The target is a type II toxin-antitoxin system RelE/ParE family toxin from Rhizobiaceae.

Target sequence: MAYRLRPSAEGDIYSIMSYIGQKNPRAALAWQDEIFRTFDLLADLPGIGIERTIGRGKLLFFPKDGYLIFFRRSGRHIEILRVLHGARDWGRLFR

Starting nanobody, numbered sequentially along the chain: QLQLQESGPGLVKPSETLSLTCTVSGGPVLRTRRYSGWIRQPPGKGLEWIGHILFVGWTQYNPSLENRVTISVDTSKNQFSLKLSSVTAADTAVYYCARSRYSFSGEIIVDYRGQGTLVTVSS

In silico complex, binder last:
């Protein structure tokens, strides 16, 4: 199974890399490589995500290194919706 | 088969901006876990990494050059570019565009490279 990134998730990754990279550009690159490797894992094994019902649909999330990856199944793919810091109020973003 | 081709002026006057374009064929200009970037080789010297741009648009530059360098992408043309401002004779080099990745040990591995284009900075 493959994955697709929403533009919102791409923007999230850019912002996180900018945050990390202010102090340590090498750490930002390592983080990005690991997050994309994690997306490959989730595409292969979507059942390792934690499922929540929100509104009319199901949402999966997976914790990684202080961040939460939000995704859903979409036909033959998973769709990466957001990548958010774990302390953020993400419930407001999915209303 | 990914192929990369540099284009741009071979002669640039001191203090002006060096501008090169890399056209990518056989695959997308941006790909996850792959880096599209520039390296150069001054005459009689080793290769020097300039910088690269990532799938999400994040850039990393050689600290010695970062105040003068910009790498950007035009996905509609499947191209990425280099601008190096305020050039001097020290910027004379063969410039290569490259597709790279990081190795398991954290080293940059160049998987694909263009044939190179000589840029001379001269009055």
């Amino acid at each position: 199974m493959a994955y697709r990134l929403r533009p919102s998730a791409e923007g999230d990754i850019y912002s996180i890399m900018s945050y990390i990279g202010q102090k340590n550009p090498r750490a930002a690159l390592a983080w990005q490589d690991e997050i994309f490797r994690t997306f490959d894992l989730l595409a292969d094994l979507p059942g390792i995500g934690i499922e929540r019902t929100i509104g009319r649909g199901k949402l999966l999330f997976f914790p990684k290194d202080g961040y939460l990856i939000f995704f859903r199944r979409s036909g033959r793919h998973i769709e990466i919706l957001r990548v958010l810091h774990g302390a953020r109020d993400w419930g407001r973003l999915f209303r | 088969q990914l192929q990369l081709q540099e284009s741009g002026p071979g002669l640039v006057k001191p203090s002006e901006t060096l501008s090169l374009t890399c056209t990518v064929s056989g695959g997308p200009v941006l790909r996850t876990r792959r880096y599209s970037g520039w390296i150069r080789q001054p005459p009689g010297k080793g290769l020097e990494w300039i910088g690269h741009i990532l799938f999400v648009g994040w850039t990393q530059y050689n600290p010695s050059l970062e105040n003068r360098v910009t790498i950007s992408v035009d996905t509609s043309k499947n191209q990425f570019s280099l601008k190096l401002s305020s050039v001097t004779a020290a910027d004379t080099a063969v410039y290569y565009c490259a597709r790279s990745r990081y190795s398991f040990s954290g080293e940059i591995i160049v998987d694909y490279r263009g044939q190179g284009t000589l840029v001379t900075v001269s009055s």

All structures and effects on binding described here were computed by a prediction model, and none was measured in a laboratory.

The first design carried Trp58Val in the binder's CDR2, and the predicted verdict was reduced binding. In the parent sequence, meaning the best design so far, Trp58 lay against target Tyr14, Met17, Ala28 and Leu29. With valine, the nanobody could not be placed reliably, probably because so short a side chain cannot cover this broad hydrophobic patch. Trp58 was kept.

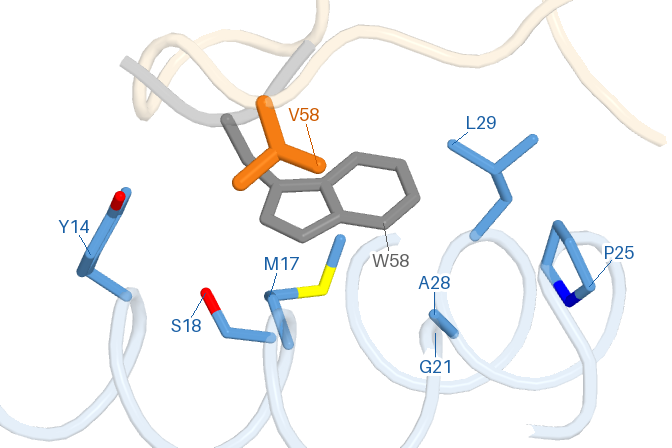
Trp58Val, with the old side chain in gray, the new one in orange and target residues including Tyr14, Met17, Ala28 and Leu29 in blue. These views use one predicted model apiece and draw its polar contacts as dashes; the description keeps to bonds found in a majority of the models.

Phe55Met, also in CDR2, was likely a setback, according to the prediction. The parent's phenyl ring rested on Leu5 in a target strand, while the methionine design gave no dependable complex. Methionine is also hydrophobic, so the flat, rigid shape of the ring may have mattered.

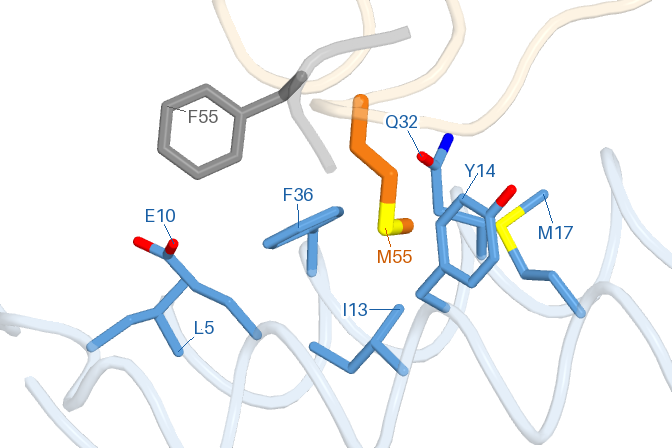
Phe55Met laid onto the parent's pose, with target residues including Leu5, Ile13 and Phe36.

Modelled binding after Val56Tyr was weaker. Val56 in CDR2 fitted against target Ile13 and Tyr14, and the binding mode became uncertain once it was replaced. A compact branched residue appeared to suit this helix surface better than a long aromatic one.

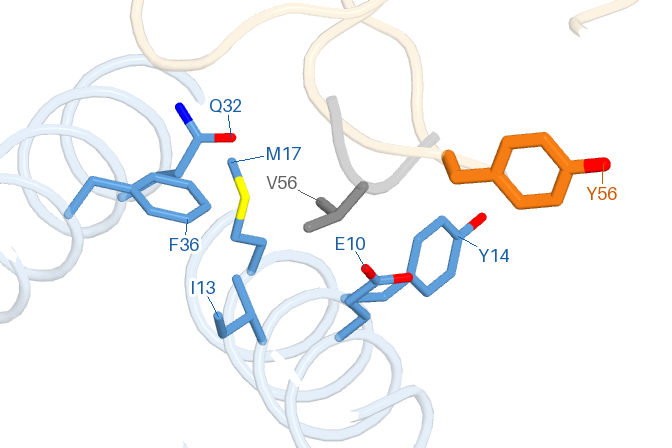
Val56Tyr overlaid on the parent's pose, beside target Glu10, Ile13 and Tyr14.

The Trp58Phe substitution reduced predicted affinity for the target. No well-defined interface replaced the contacts of Trp58 with target Tyr14, Met17, Ala28 and Leu29. Aromatic character alone seemed insufficient, which suggested a need for the larger surface of the indole.

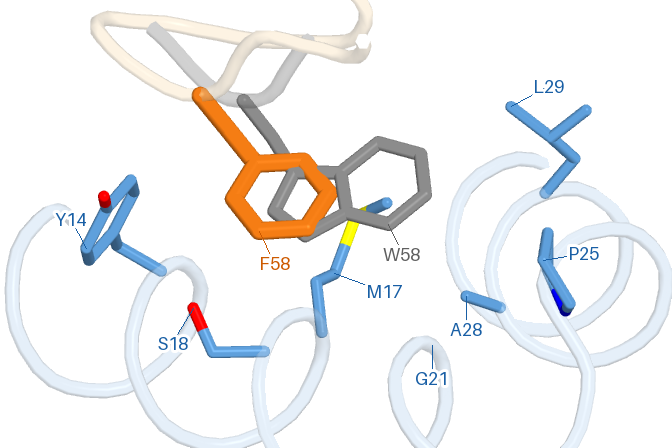
Trp58Phe among target Tyr14, Met17, Ala28 and Leu29.

Arg33Asn, in CDR1, could be thought of as a downgrade to computed binding. Binder Arg33 had leaned on target Phe36 and formed a salt bridge with target Asp40. Asparagine is shorter and uncharged, which may explain why this design found no convincing position on the target.

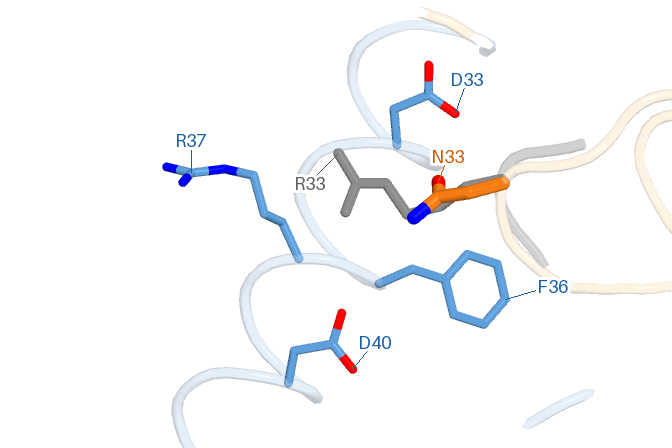
Arg33Asn placed on the parent's pose, with target Asp33, Phe36, Arg37 and Asp40.

For Thr32Trp, the computed verdict was reduced binding. Thr32 in CDR1 sat against target Phe36, whereas the tryptophan design was too uncertain for its contacts to be read. An indole can stack with phenylalanine, but here it may have been a poor substitute for a small, partly polar residue.

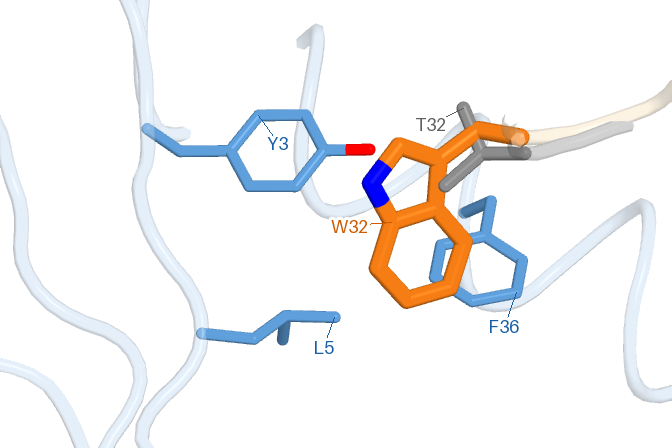
Thr32Trp superimposed on the parent's pose, near target Tyr3, Leu5 and Phe36.

Gln60Asp was predicted to be a setback. Gln60 in CDR2 only grazed target Pro25 and Leu29, yet the aspartate design had no reliable placement. Such light contacts did not readily explain the result, although a negative charge beside two nonpolar residues could have been unfavorable.

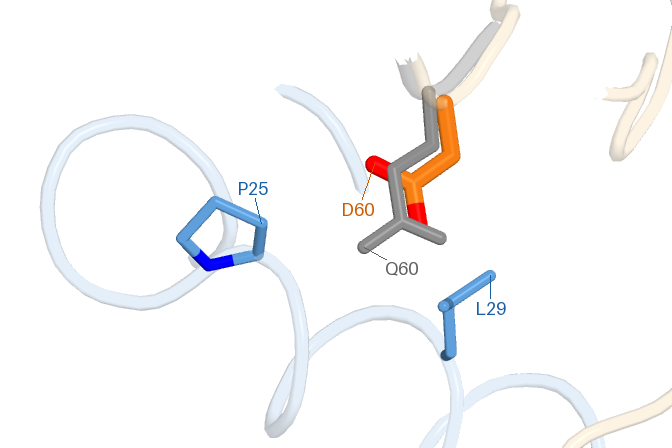
Gln60Asp laid onto the parent's pose, next to target Pro25 and Leu29.

Binding after Thr32Leu was expected to be weaker. The parent's contact between Thr32 and target Phe36 gave way to a poorly defined complex. Like tryptophan, leucine adds bulk and removes the hydroxyl, and either change could have been responsible.

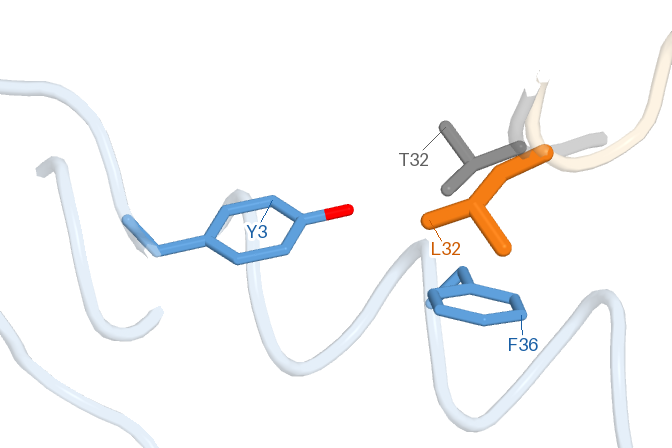
Thr32Leu overlaid on the parent's pose, with target Tyr3 and Phe36.

The Gly57Trp mutation lowered modelled affinity for the target. Gly57 in CDR2 made only marginal contact with target Tyr14, and the tryptophan design yielded no trustworthy arrangement. The fused rings may have been hard to accommodate in this loop, but the contacts did not establish a cause.

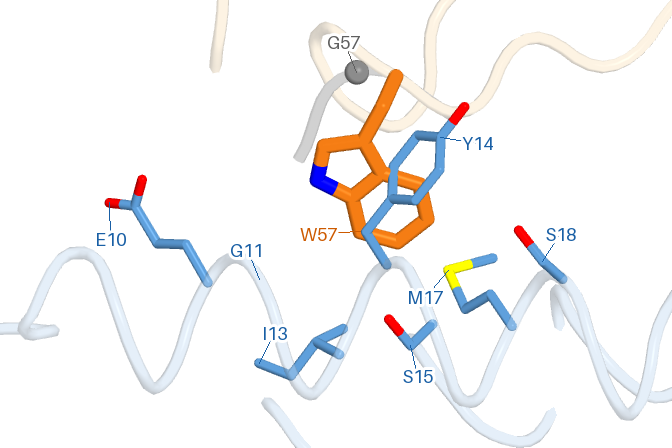
Gly57Trp placed on the parent's pose, along the target helix bearing Glu10, Tyr14 and Ser18.

Trp58Asn amounted to a downgrade in predicted binding. Without the indole against target Tyr14, Met17, Ala28 and Leu29, the nanobody's position was again unresolved. A small polar amide is a poor match for these side chains, and the result fitted the idea that this site needed a wide hydrophobic face.

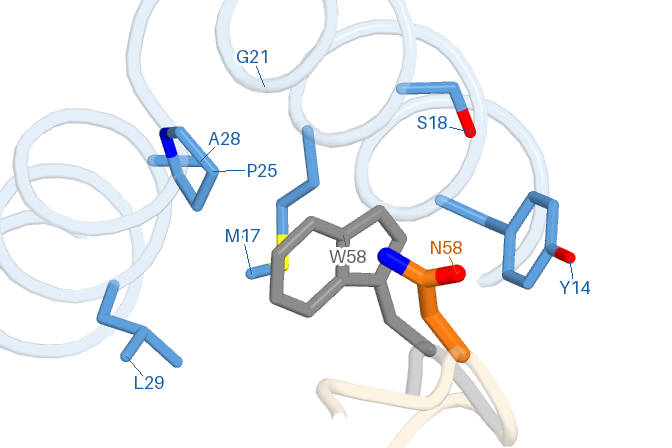
Trp58Asn superimposed on the parent's pose, facing target Tyr14, Met17, Ala28 and Leu29.

The modelled verdict on Thr32Val was reduced binding, so the starting sequence remained the parent. Valine is about the size of the threonine that touched target Phe36, yet it gave no credible complex. Taken with tryptophan and leucine, this pointed to a role for threonine's hydroxyl, although no hydrogen bond from it to the target was seen.

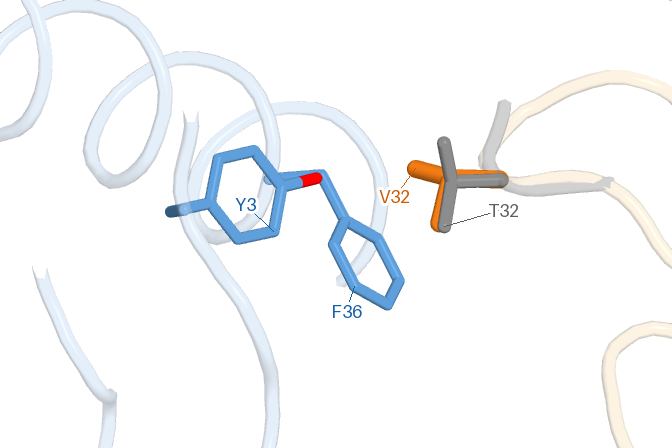
Thr32Val laid onto the parent's pose, beside target Tyr3 and Phe36.

Gly57Tyr was likely an improvement, by the prediction, and this design became the parent sequence. Tyr57 only brushed target Tyr14, as glycine had, and the differences lay elsewhere. Binder Arg33 gained a salt bridge with target Asp33, and binder Val56 came against target Glu10, while binder Tyr35 lost its hydrogen bond to target Asp33. Tyrosine may have acted indirectly, by changing how CDR2 sat on the helix. The contacts did not show why it fared differently from tryptophan.

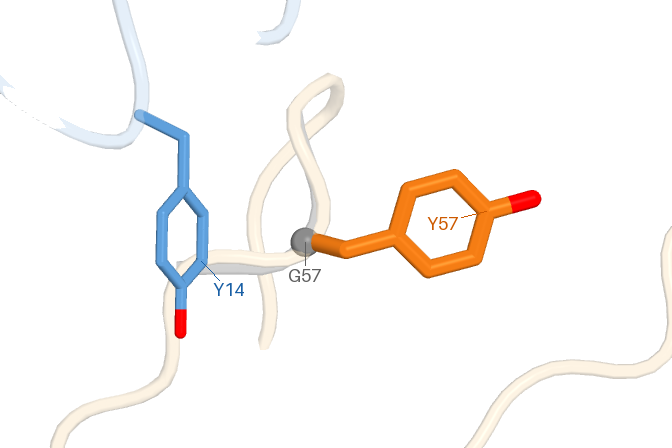
Gly57Tyr next to target Tyr14.

Predicted binding after Leu54Val was far stronger than for the Tyr57 parent. Leu54 in CDR2 had touched target Met17, Leu29 and Gln32, and valine kept only Met17 and Gln32. Around it, however, binder Tyr35 recovered its hydrogen bond to target Asp33, binder Val56 settled against target Tyr14, and binder Gln60 closed onto target Pro25. The salt bridge from binder Arg33 to target Asp33 was lost. The shorter side chain plausibly let its neighbors seat more closely, which would outweigh a contact lost at the mutated position. Val54 was carried forward with Tyr57.

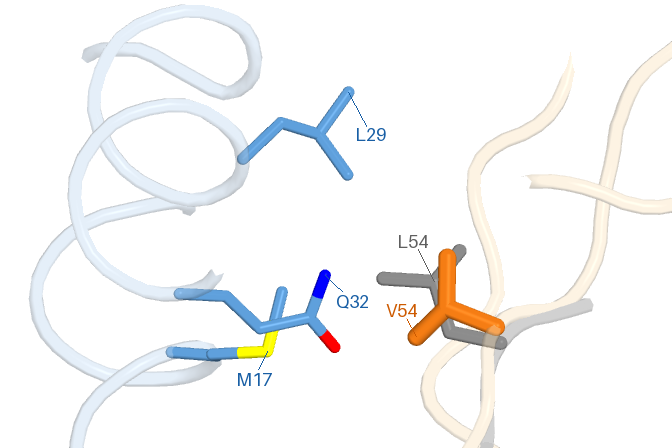
Leu54Val with target Met17, Leu29 and Gln32.

The Tyr102Leu substitution, in CDR3, enhanced computed affinity for the target. Tyrosine had lain against target Arg26 and Leu29, whereas leucine met Leu29 and Ala30. An aliphatic side chain probably matched this small nonpolar stretch of helix better than the longer phenol. Leu102 joined the parent sequence.

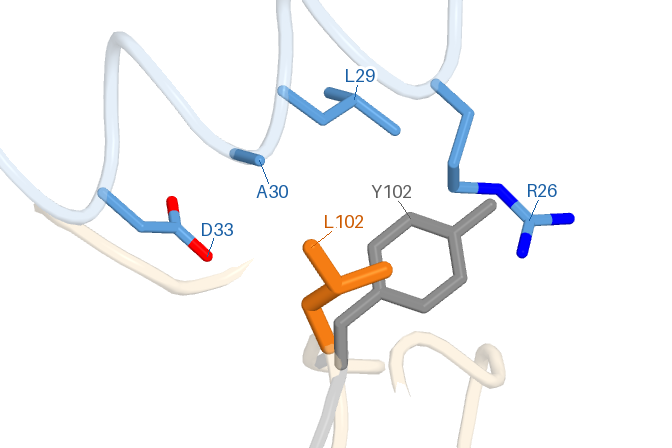
Tyr102Leu beside target Arg26, Leu29, Ala30 and Asp33.

Trp58Phe, now made in the parent carrying Val54, Tyr57 and Leu102, was a downgrade to expected binding. In this parent, Trp58 spanned target Tyr14, Met17, Ser18, Pro25, Ala28 and Leu29. Phenylalanine held on to Tyr14, Met17 and Ser18 but no longer packed against the rest. A new hydrogen bond from binder Gln60 to the backbone of target Pro25 apparently did not compensate. The single ring seemed too small to bridge both sides of the patch, and Trp58 stayed.

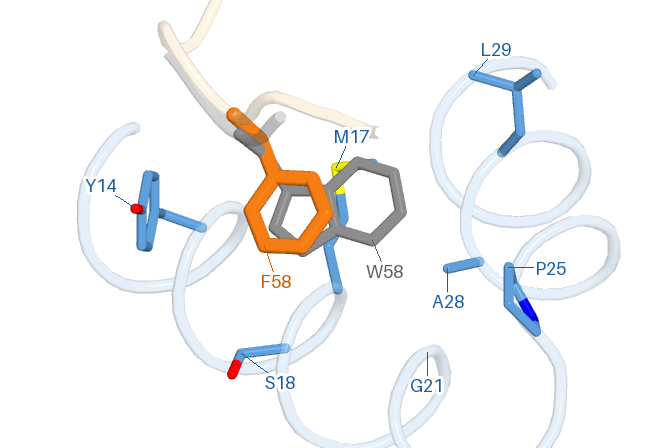
Trp58Phe with target Tyr14, Met17, Ser18, Pro25, Ala28 and Leu29.

The predicted verdict on Tyr57Asp was greatly reduced binding, and Tyr57 was retained. Tyrosine had only skimmed target Tyr14, but aspartate left no clear binding mode. That faint contact could not account for so large a drop. Aspartate may have altered the loop's shape or brought an unwelcome charge to the edge of a hydrophobic patch.

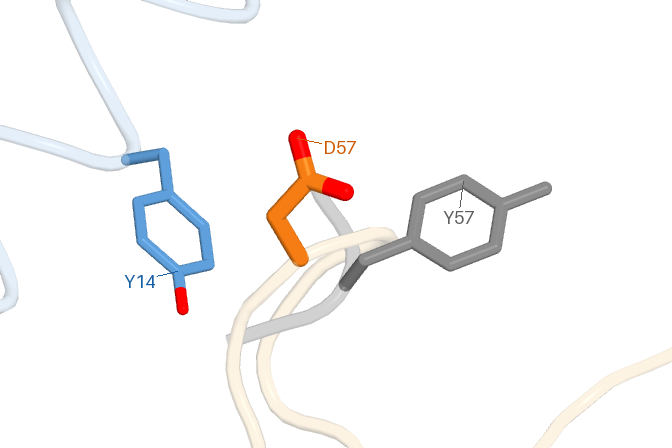
Tyr57Asp overlaid on the parent's pose, near target Tyr14.

The best design overall combined Leu54Val, Gly57Tyr and Tyr102Leu. It ranked far above the starting nanobody, and its interface was predicted with confidence.

Final sequence: QLQLQESGPGLVKPSETLSLTCTVSGGPVLRTRRYSGWIRQPPGKGLEWIGHIVFVYWTQYNPSLENRVTISVDTSKNQFSLKLSSVTAADTAVYYCARSRLSFSGEIIVDYRGQGTLVTVSS

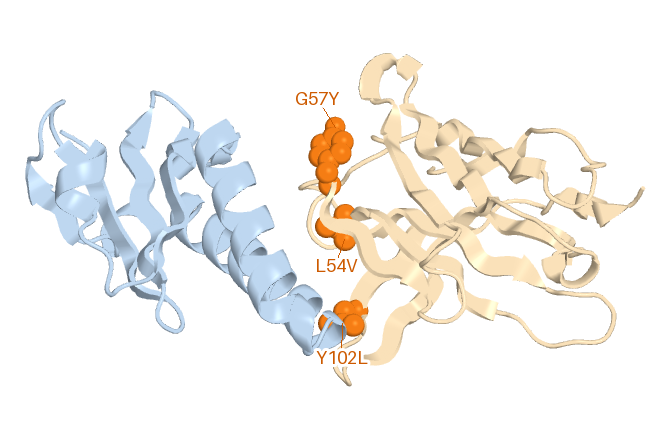
The whole final complex, with the target in pale blue, the binder in pale orange and the side chains that differ from the start as orange spheres.

The predictions favored a binder that covered the target's helical face with hydrophobic side chains of closely matched size, centered on CDR2. Position 58 needed tryptophan to reach from target Tyr14 and Met17 across to Pro25 and Leu29. Compact valines were preferred at 54, against target Met17 and Gln32, and at 56, against target Glu10, Ile13 and Tyr14. Phenylalanine was favored over methionine at 55, where it met target Phe36 in the final complex. Tyrosine was the best residue tried at 57 despite little direct contact, and neutral glutamine suited position 60, beside target Pro25.

In CDR1, the predictions favored Thr32 and Arg33 against target Phe36, with binder Tyr35 hydrogen bonded to target Asp33. In the final complex, Arg33 also lay against target Asp33 and near the like charge of target Arg37, without its earlier salt bridges, so its length may have mattered as much as its charge. In CDR3, leucine was preferred at 102, over target Leu29 and Ala30, while the binder's Gly106 backbone and Ile108 engaged target Arg26.

The changes to avoid, on these predictions, were a smaller residue at 58, leucine at 54, tyrosine at 56, tryptophan at 57, aspartate at 57 or 60, a hydrophobic replacement for Thr32, and a short neutral residue in place of Arg33.